Client: What surface does this nanobody cover on its target, the archaeal transcription regulator PadR N-terminal domain-containing protein?

Target: MPDTTRYKYIGHPIRLMSRVPDSEECCPPSCCDMRGMLSFQILWELSKKPMNGQELARRIAERRGSRPTPGTIYPALRDLAVRKLIDGTSDGKQVVYTLTETGKQGLVEARRYFYHAFGDIFEDCKTSHSV

Starting nanobody: EVQLVESGGGLVQPGGSLRLSCAASGRIPITYAMGWYRQAPGKGRELVAGIRALSGRTGYADSVKGRFTISRDNAKNTLYLQMNSLRPEDTAVYYCAFEEIRIGVTEVDFKNYWGQGTLVTVSS

A model of the two together, with the target as the first chain:
Amino acid sequence: MPDTTRYKYIGHPIRLMSRVPDSEECCPPSCCDMRGMLSFQILWELSKKPMNGQELARRIAERRGSRPTPGTIYPALRDLAVRKLIDGTSDGKQVVYTLTETGKQGLVEARRYFYHAFGDIFEDCKTSHSV
Amino acid sequence: EVQLVESGGGLVQPGGSLRLSCAASGRIPITYAMGWYRQAPGKGRELVAGIRALSGRTGYADSVKGRFTISRDNAKNTLYLQMNSLRPEDTAVYYCAFEEIRIGVTEVDFKNYWGQGTLVTVSS
């Protein structure tokens, strides 16, 4: 019986062990400006389900540690809608956004680019129990 | 689509060395990892050495650590396996493999591409 757990296996996903506390260390770092990529995050969140701008802002805040202001998020949503990457549908009280087919294609291209640009930064993460 | 051609196999005495090459041509996919597998007569194909495409991090089977070195030349789209201190049990057909990472809207999956193999025989 082969023991594949003892070999470095081609194609084996890197096991990531999170050592980051959920609440205190979810703040933007002081070392560098990490505020970019809002449109990418919007497209990614909308790939999961349709939602309005307030829910988008909340979900992005959970990941970034700071909430995008209305003056930041709504211009980004308007730009994405003008570019036909998302659709907004009003129900009278709120606008619910969805990805278009063009938006889905754009998200695939953006995810591929992000993987190429950043995909290796987690390969050097050490496990806490590697003695 | 990508084509992989191995070369450098042959007959060598125990303790000798060989260097395998794998030339990649055609449309090279977004690659997660590249590696060398081997298959001895009557046995299954096993991973020998791998290298992660973005970071260059390497890994080896325990049976070859310290003797084999995987490397690559991105300008030539070529993967190498330097095999030193060869033993009769290293006798096998050696295969080059590329693992594509396929990224969709929300999904990720992987597809392997294989060369035809090159025979390495270690015999006195």
């Amino acid at each position: 019986m082969p023991d594949t757990t003892r070999y470095k296996y081609i194609g084996h996903p890197i096991r990531l062990m999170s050592r980051v506390p959920d609440s205190e260390e979810c703040c933007p770092p002081s070392c560098c400006d990490m505020r970019g990529m809002l449109s990418f995050q919007i497209l990614w969140e909308l790939s999961k389900k349709p939602m309005n701008g307030q829910e988008l802002a909340r979900r992005i805040a959970e990941r970034r540690g700071s909430r995008p202001t209305p003056g930041t998020i709504y211009p980004a949503l308007r730009d994405l809608a003008v570019r036909k990457l998302i659709d907004g549908t009003s129900d009278g009280k709120q606008v619910v956004y969805t990805l278009t087919e063009t938006g889905k294609q754009g998200l695939v291209e953006a995810r591929r680019y992000f993987y190429h640009a950043f995909g290796d930064i987690f390969e050097d993460c050490k496990t806490s129990h590697s003695v | 689509e990508v084509q992989l051609v191995e070369s450098g196999g042959g007959l060598v005495q125990p303790g000798g060395s060989l260097r395998l090459s794998c030339a990649a041509s055609g449309r090279i996919p977004i690659t997660y990892a590249m590696g060398w597998y081997r298959q001895a007569p009557g046995k299954g194909r096993e991973l020998v050495a791998g290298i992660r495409a973005l970071s260059g991090r390497t890994g080896y089977a325990d049976s070859v650590k310290g003797r084999f070195t995987i490397s690559r030349d991105n300008a030539k789209n070529t993967l190498y396996l330097q095999m030193n201190s060869l033993r009769p049990e290293d006798t096998a057909v050696y295969y080059c493999a590329f693992e594509e990472i396929r990224i969709g809207v929300t999904e990720v999956d992987f597809k392997n591409y294989w060369g035809q193999g090159t025979l390495v025989t270690v015999s006195s």

Consultant: A mostly helical patch that mixes aromatic, aliphatic and charged side chains. Every structure and outcome here is computed, with no assay behind it. Numbering is sequential along each chain, without an antibody scheme.

Client: If tyrosine 32 to proline goes into CDR1, is the complex more or less stable?

Consultant: Much less stable, as predicted. Binder Tyr32 only grazes the target's Tyr115, yet the variant has no reliable docking position. So faint a contact hardly explains that; proline may distort the loop.

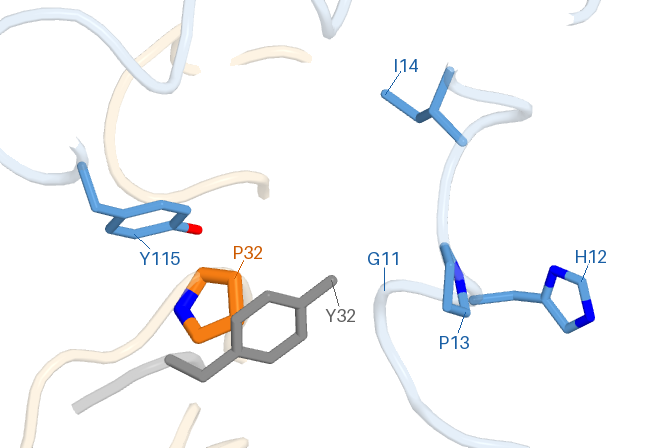
Tyrosine 32 to proline near target Ile14 and Tyr115, with the old side chain gray, the new orange and target residues blue. Here and below, any dashes link polar atoms that lie close in one sampled model; the text goes by what most predictions agree on, which may be fewer bonds.

Client: Briefly, valine 105 to proline and binding?

Consultant: It severely impairs predicted binding. In CDR3, Val105 rests against target Lys104 and Val108, and its backbone hydrogen-bonds to target Arg111. No dependable complex emerges with proline, which lacks an amide hydrogen and restricts the backbone, possibly spoiling that fit.

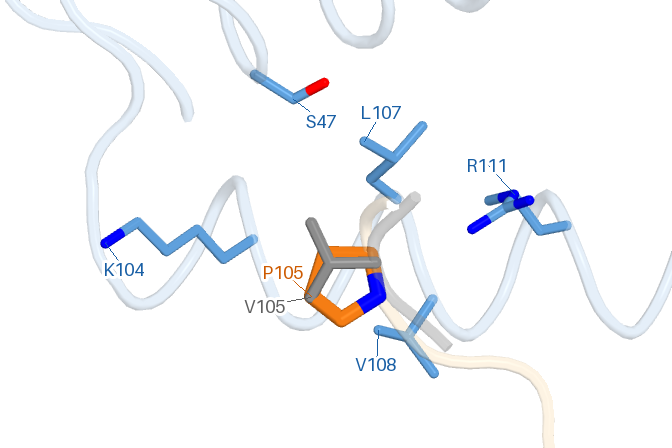
Valine 105 to proline, with target Lys104, Val108 and Arg111.

Client: How does tyrosine 32 to isoleucine rank against the incumbent?

Consultant: Far below it in predicted binding, with no convincing placement. Since isoleucine and proline both fare badly, the binder's aromatic ring may matter, perhaps by supporting its own loops.

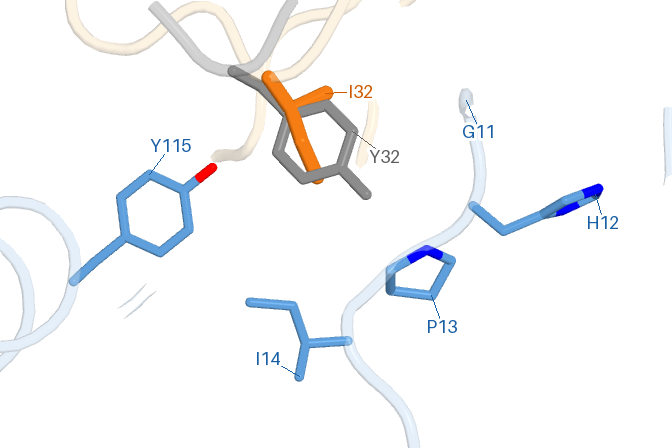
Tyrosine 32 to isoleucine, with target Ile14 and Tyr115.

Client: Would threonine 31 to isoleucine with arginine 52 to glycine make the complex more or less stable?

Consultant: Less stable in the model, and its geometry is uncertain. Thr31 in CDR1 just brushes target Tyr115, while Arg52 in CDR2 lies against target Glu123 and forms a salt bridge with it. Losing that charge pair is a plausible cause, but this variant cannot separate the changes.

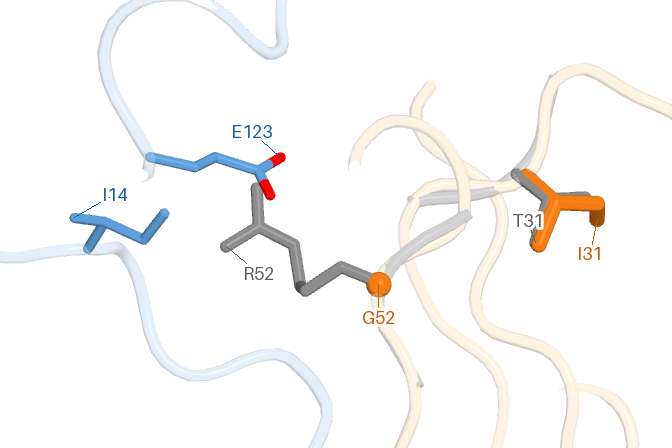
Arginine 52 to glycine and threonine 31 to isoleucine, overlaid on the earlier pose, with target Ile14 and Glu123.

Client: Arginine 57 to tryptophan plus glutamate 99 to aspartate: what happens to binding?

Consultant: It is predicted to suffer badly, and the nanobody finds no trustworthy position. Arg57 in CDR2 hydrogen-bonds to the backbone of target Glu123 and salt-bridges target Asp124; bulky, neutral tryptophan cannot supply that charge. Glu99 in CDR3 has no consistent target contact here, though shortening it could still contribute.

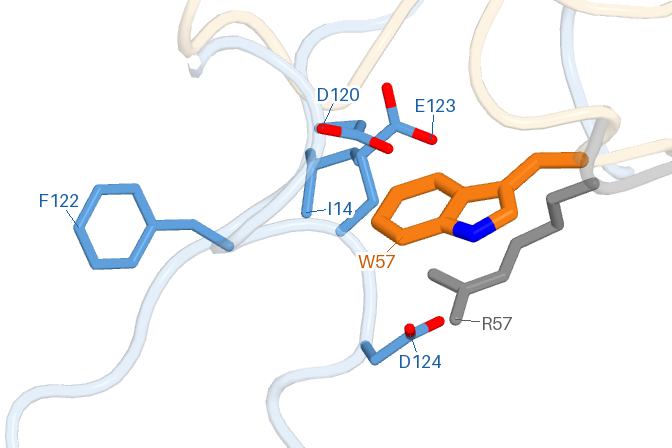
Arginine 57 to tryptophan, overlaid on the earlier pose, with target Glu123 and Asp124.

Client: Where does arginine 52 to glycine with glycine 104 to threonine rank?

Consultant: Far below the incumbent in computed binding, without a credible pose. The salt bridge to target Glu123 is again removed. Gly104 in CDR3 hydrogen-bonds through its backbone to target Arg111, and a branched side chain might disturb that. Either change could be responsible.

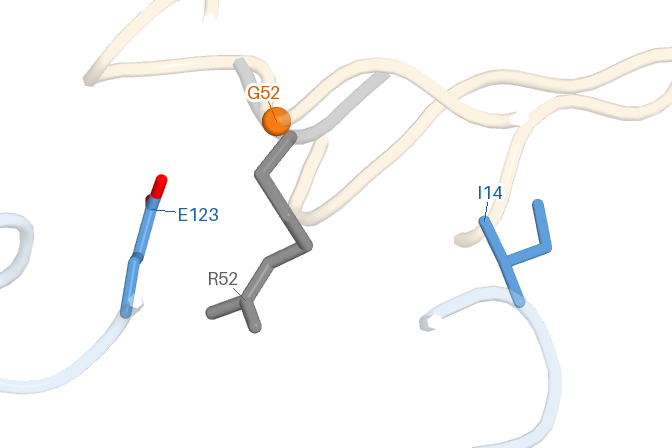
Arginine 52 to glycine, with target Ile14 and Glu123.

Client: With isoleucine 101 to tyrosine, is the complex more or less stable?

Consultant: Far less stable, by prediction. Ile101 in CDR3 sits against target Tyr115, whereas the variant cannot be placed with confidence. A large, rigid ring may not fit there.

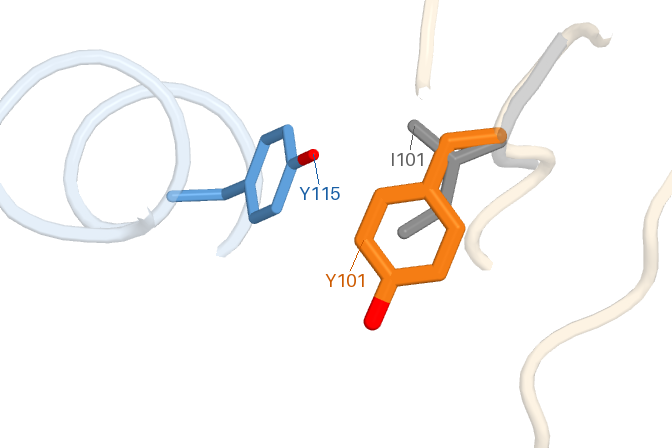
Isoleucine 101 to tyrosine, overlaid on the earlier pose, with target Tyr115.

Client: In short, serine 55 to leucine and binding?

Consultant: It sharply impairs expected binding. Ser55 in CDR2 hydrogen-bonds to target Glu123. Leucine would put a hydrocarbon beside that acidic residue, and no reliable arrangement results.

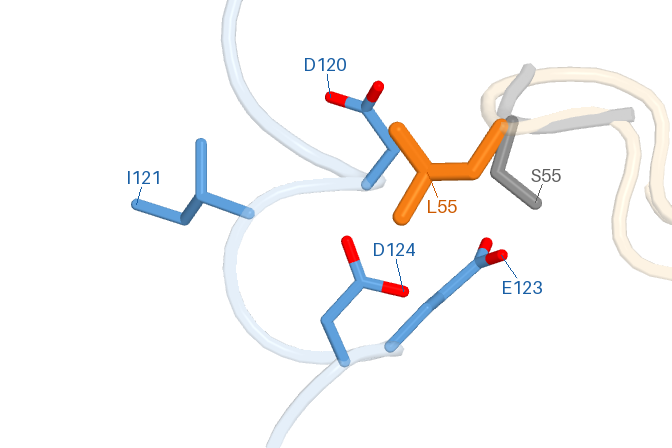
Serine 55 to leucine, overlaid on the earlier pose, with target Asp120, Glu123 and Asp124.

Client: And how does serine 55 to alanine rank?

Consultant: Far below the incumbent in predicted binding, again with uncertain docking. Alanine is small, so crowding cannot account for both results. The common loss is the hydroxyl, suggesting that the hydrogen bond to target Glu123 matters.

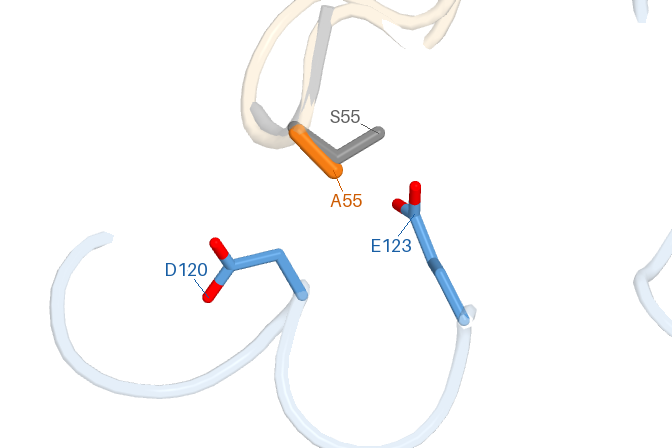
Serine 55 to alanine, overlaid on the earlier pose, with target Asp120 and Glu123.

Client: If proline 29 to aspartate goes in, is the complex more or less stable?

Consultant: More stable, the model predicts. Pro29 in CDR1 makes no lasting target contact, but Asp29 forms a salt bridge with target Arg112. The gain probably comes from placing a negative charge beside that basic side chain. This variant becomes the incumbent.

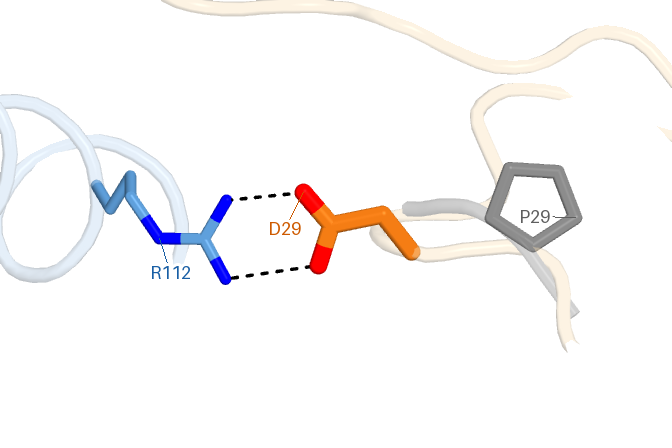
Proline 29 to aspartate beside target Arg112, with the old binder overlaid on the new pose.

Client: What does threonine 106 to arginine do to binding?

Consultant: It improves predicted binding. Thr106 in CDR3 lies against target Ser47; Arg106 also reaches target Trp44 and Lys48, and the nanobody shifts position. No salt bridge appears, so the longer side chain's added packing is the likelier explanation. The incumbent now carries Asp29 and Arg106.

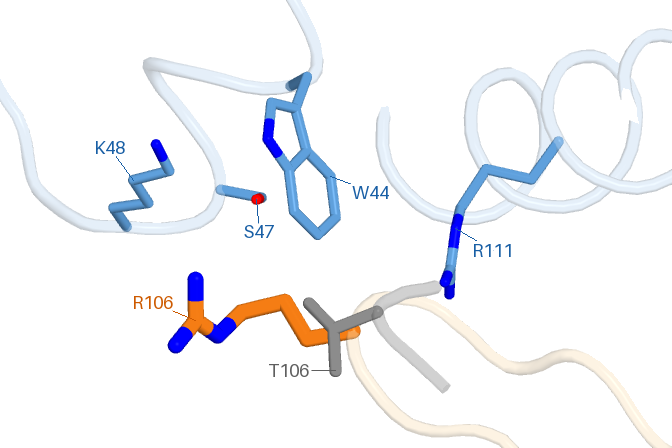
Threonine 106 to arginine, with target Trp44, Ser47 and Lys48.

Client: How does arginine 57 to tyrosine with isoleucine 101 to methionine rank?

Consultant: Above the incumbent in modelled binding. By now binder Arg57 only skims target Asp124 and Lys126, so there may be little to lose. Tyr57 settles against target Cys125 as the pose moves again. Binder Met101 keeps the contact with target Tyr115, perhaps adapting where a rigid ring could not. Neither change can be credited alone, and both carry forward.

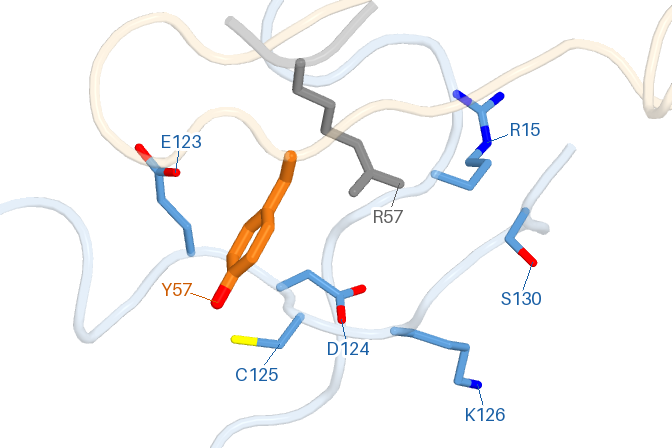
Arginine 57 to tyrosine, with target Asp124, Cys125 and Lys126.

Client: Would aspartate 29 to serine with arginine 106 to threonine leave the complex more or less stable?

Consultant: Less stable, as computed. Binder Ser29 offers target Arg112 a hydrogen bond in place of the salt bridge. Binder Thr106 makes only glancing contact with target Trp44, Ser47 and Arg111, losing arginine's packing, and the pose shifts. This fits the earlier gains, though each change's share is unknown. The incumbent stands.

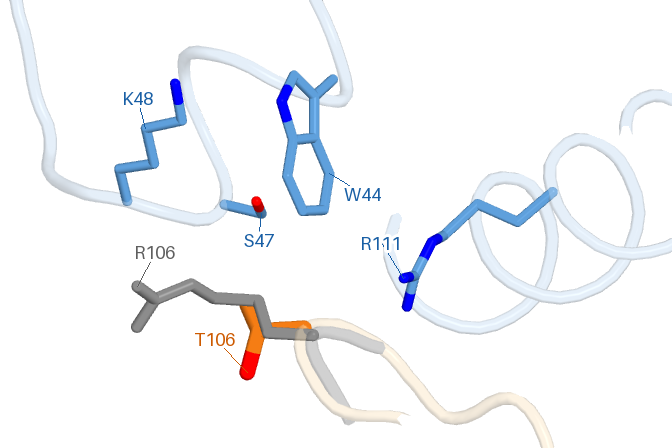
Arginine 106 to threonine, with target Trp44, Ser47, Lys48 and Arg111.

Client: Briefly, leucine 54 to valine plus phenylalanine 98 to valine?

Consultant: Together they greatly impair predicted binding. Leu54 in CDR2 spans target Tyr115, His116, Gly119 and Asp120; shorter valine retains only Tyr115 and Asp120, and the nanobody moves. Position 98 in CDR3 has no steady hold on the target with either residue, but losing its ring might loosen the loop's base. Both could contribute.

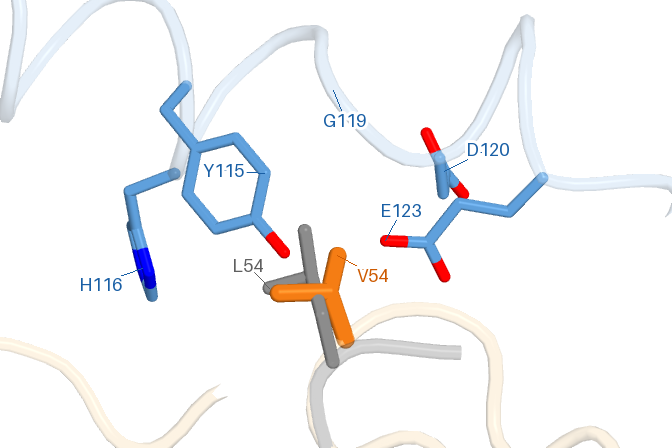
Leucine 54 to valine, with target Tyr115, His116, Gly119 and Asp120.

Client: Where does arginine 52 to glycine rank by itself?

Consultant: Far below the incumbent in predicted binding, with no dependable pose. Glycine removes both the packing and the salt bridge with target Glu123. This change alone is costly here, which makes it a likely contributor in the earlier pairs without clearing its partners.

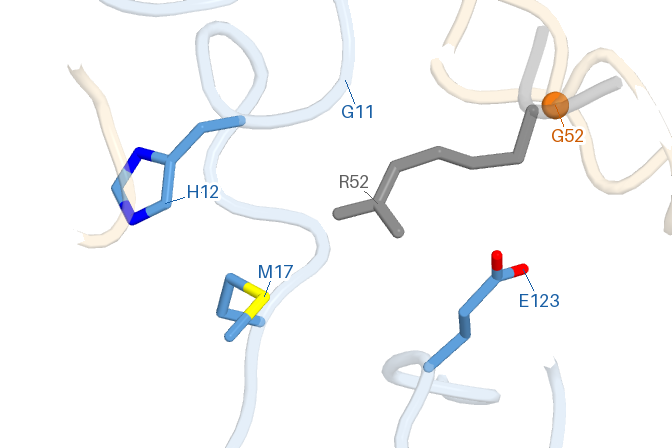
Arginine 52 to glycine, overlaid on the earlier pose, with target Met17 and Glu123.

Client: Which design comes out best overall?

Consultant: The one carrying Asp29, Tyr57, Met101 and Arg106. Its predicted binding is far better than the starting design's, although the modelled interface is only moderately confident.

Its sequence: EVQLVESGGGLVQPGGSLRLSCAASGRIDITYAMGWYRQAPGKGRELVAGIRALSGYTGYADSVKGRFTISRDNAKNTLYLQMNSLRPEDTAVYYCAFEEMRIGVREVDFKNYWGQGTLVTVSS

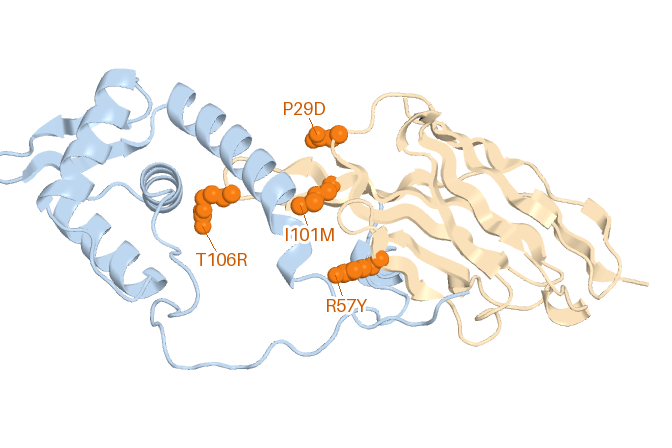
The whole final complex, target pale blue and binder pale orange, with side chains that differ from the start as orange spheres.

Client: So what does this target want from a binder?

Consultant: The predictions favor nonpolar packing flanked by matched charges. Target Tyr115 gathers binder Ile30, Leu54, Met101 and Ile103, so aliphatic side chains suit that patch. Target Glu123 favors binder Arg52 and the hydroxyl of Ser55, while target Arg112 favors an acid at binder position 29.

Target Arg111 hydrogen-bonds to the CDR3 backbone at Gly104, Val105 and Glu107, which argues for preserving that loop's shape. A long arginine at binder position 106 suits target Trp44, Ser47 and Lys48. Binder Tyr57 against target Cys125 is supported only together with Met101.

The predictions disfavor stripping target Glu123 of its polar partners and, in the binder, proline at 105, tyrosine at 101, and proline or isoleucine in place of Tyr32. Shortening binder Leu54 also looks risky, though that evidence comes from a paired change.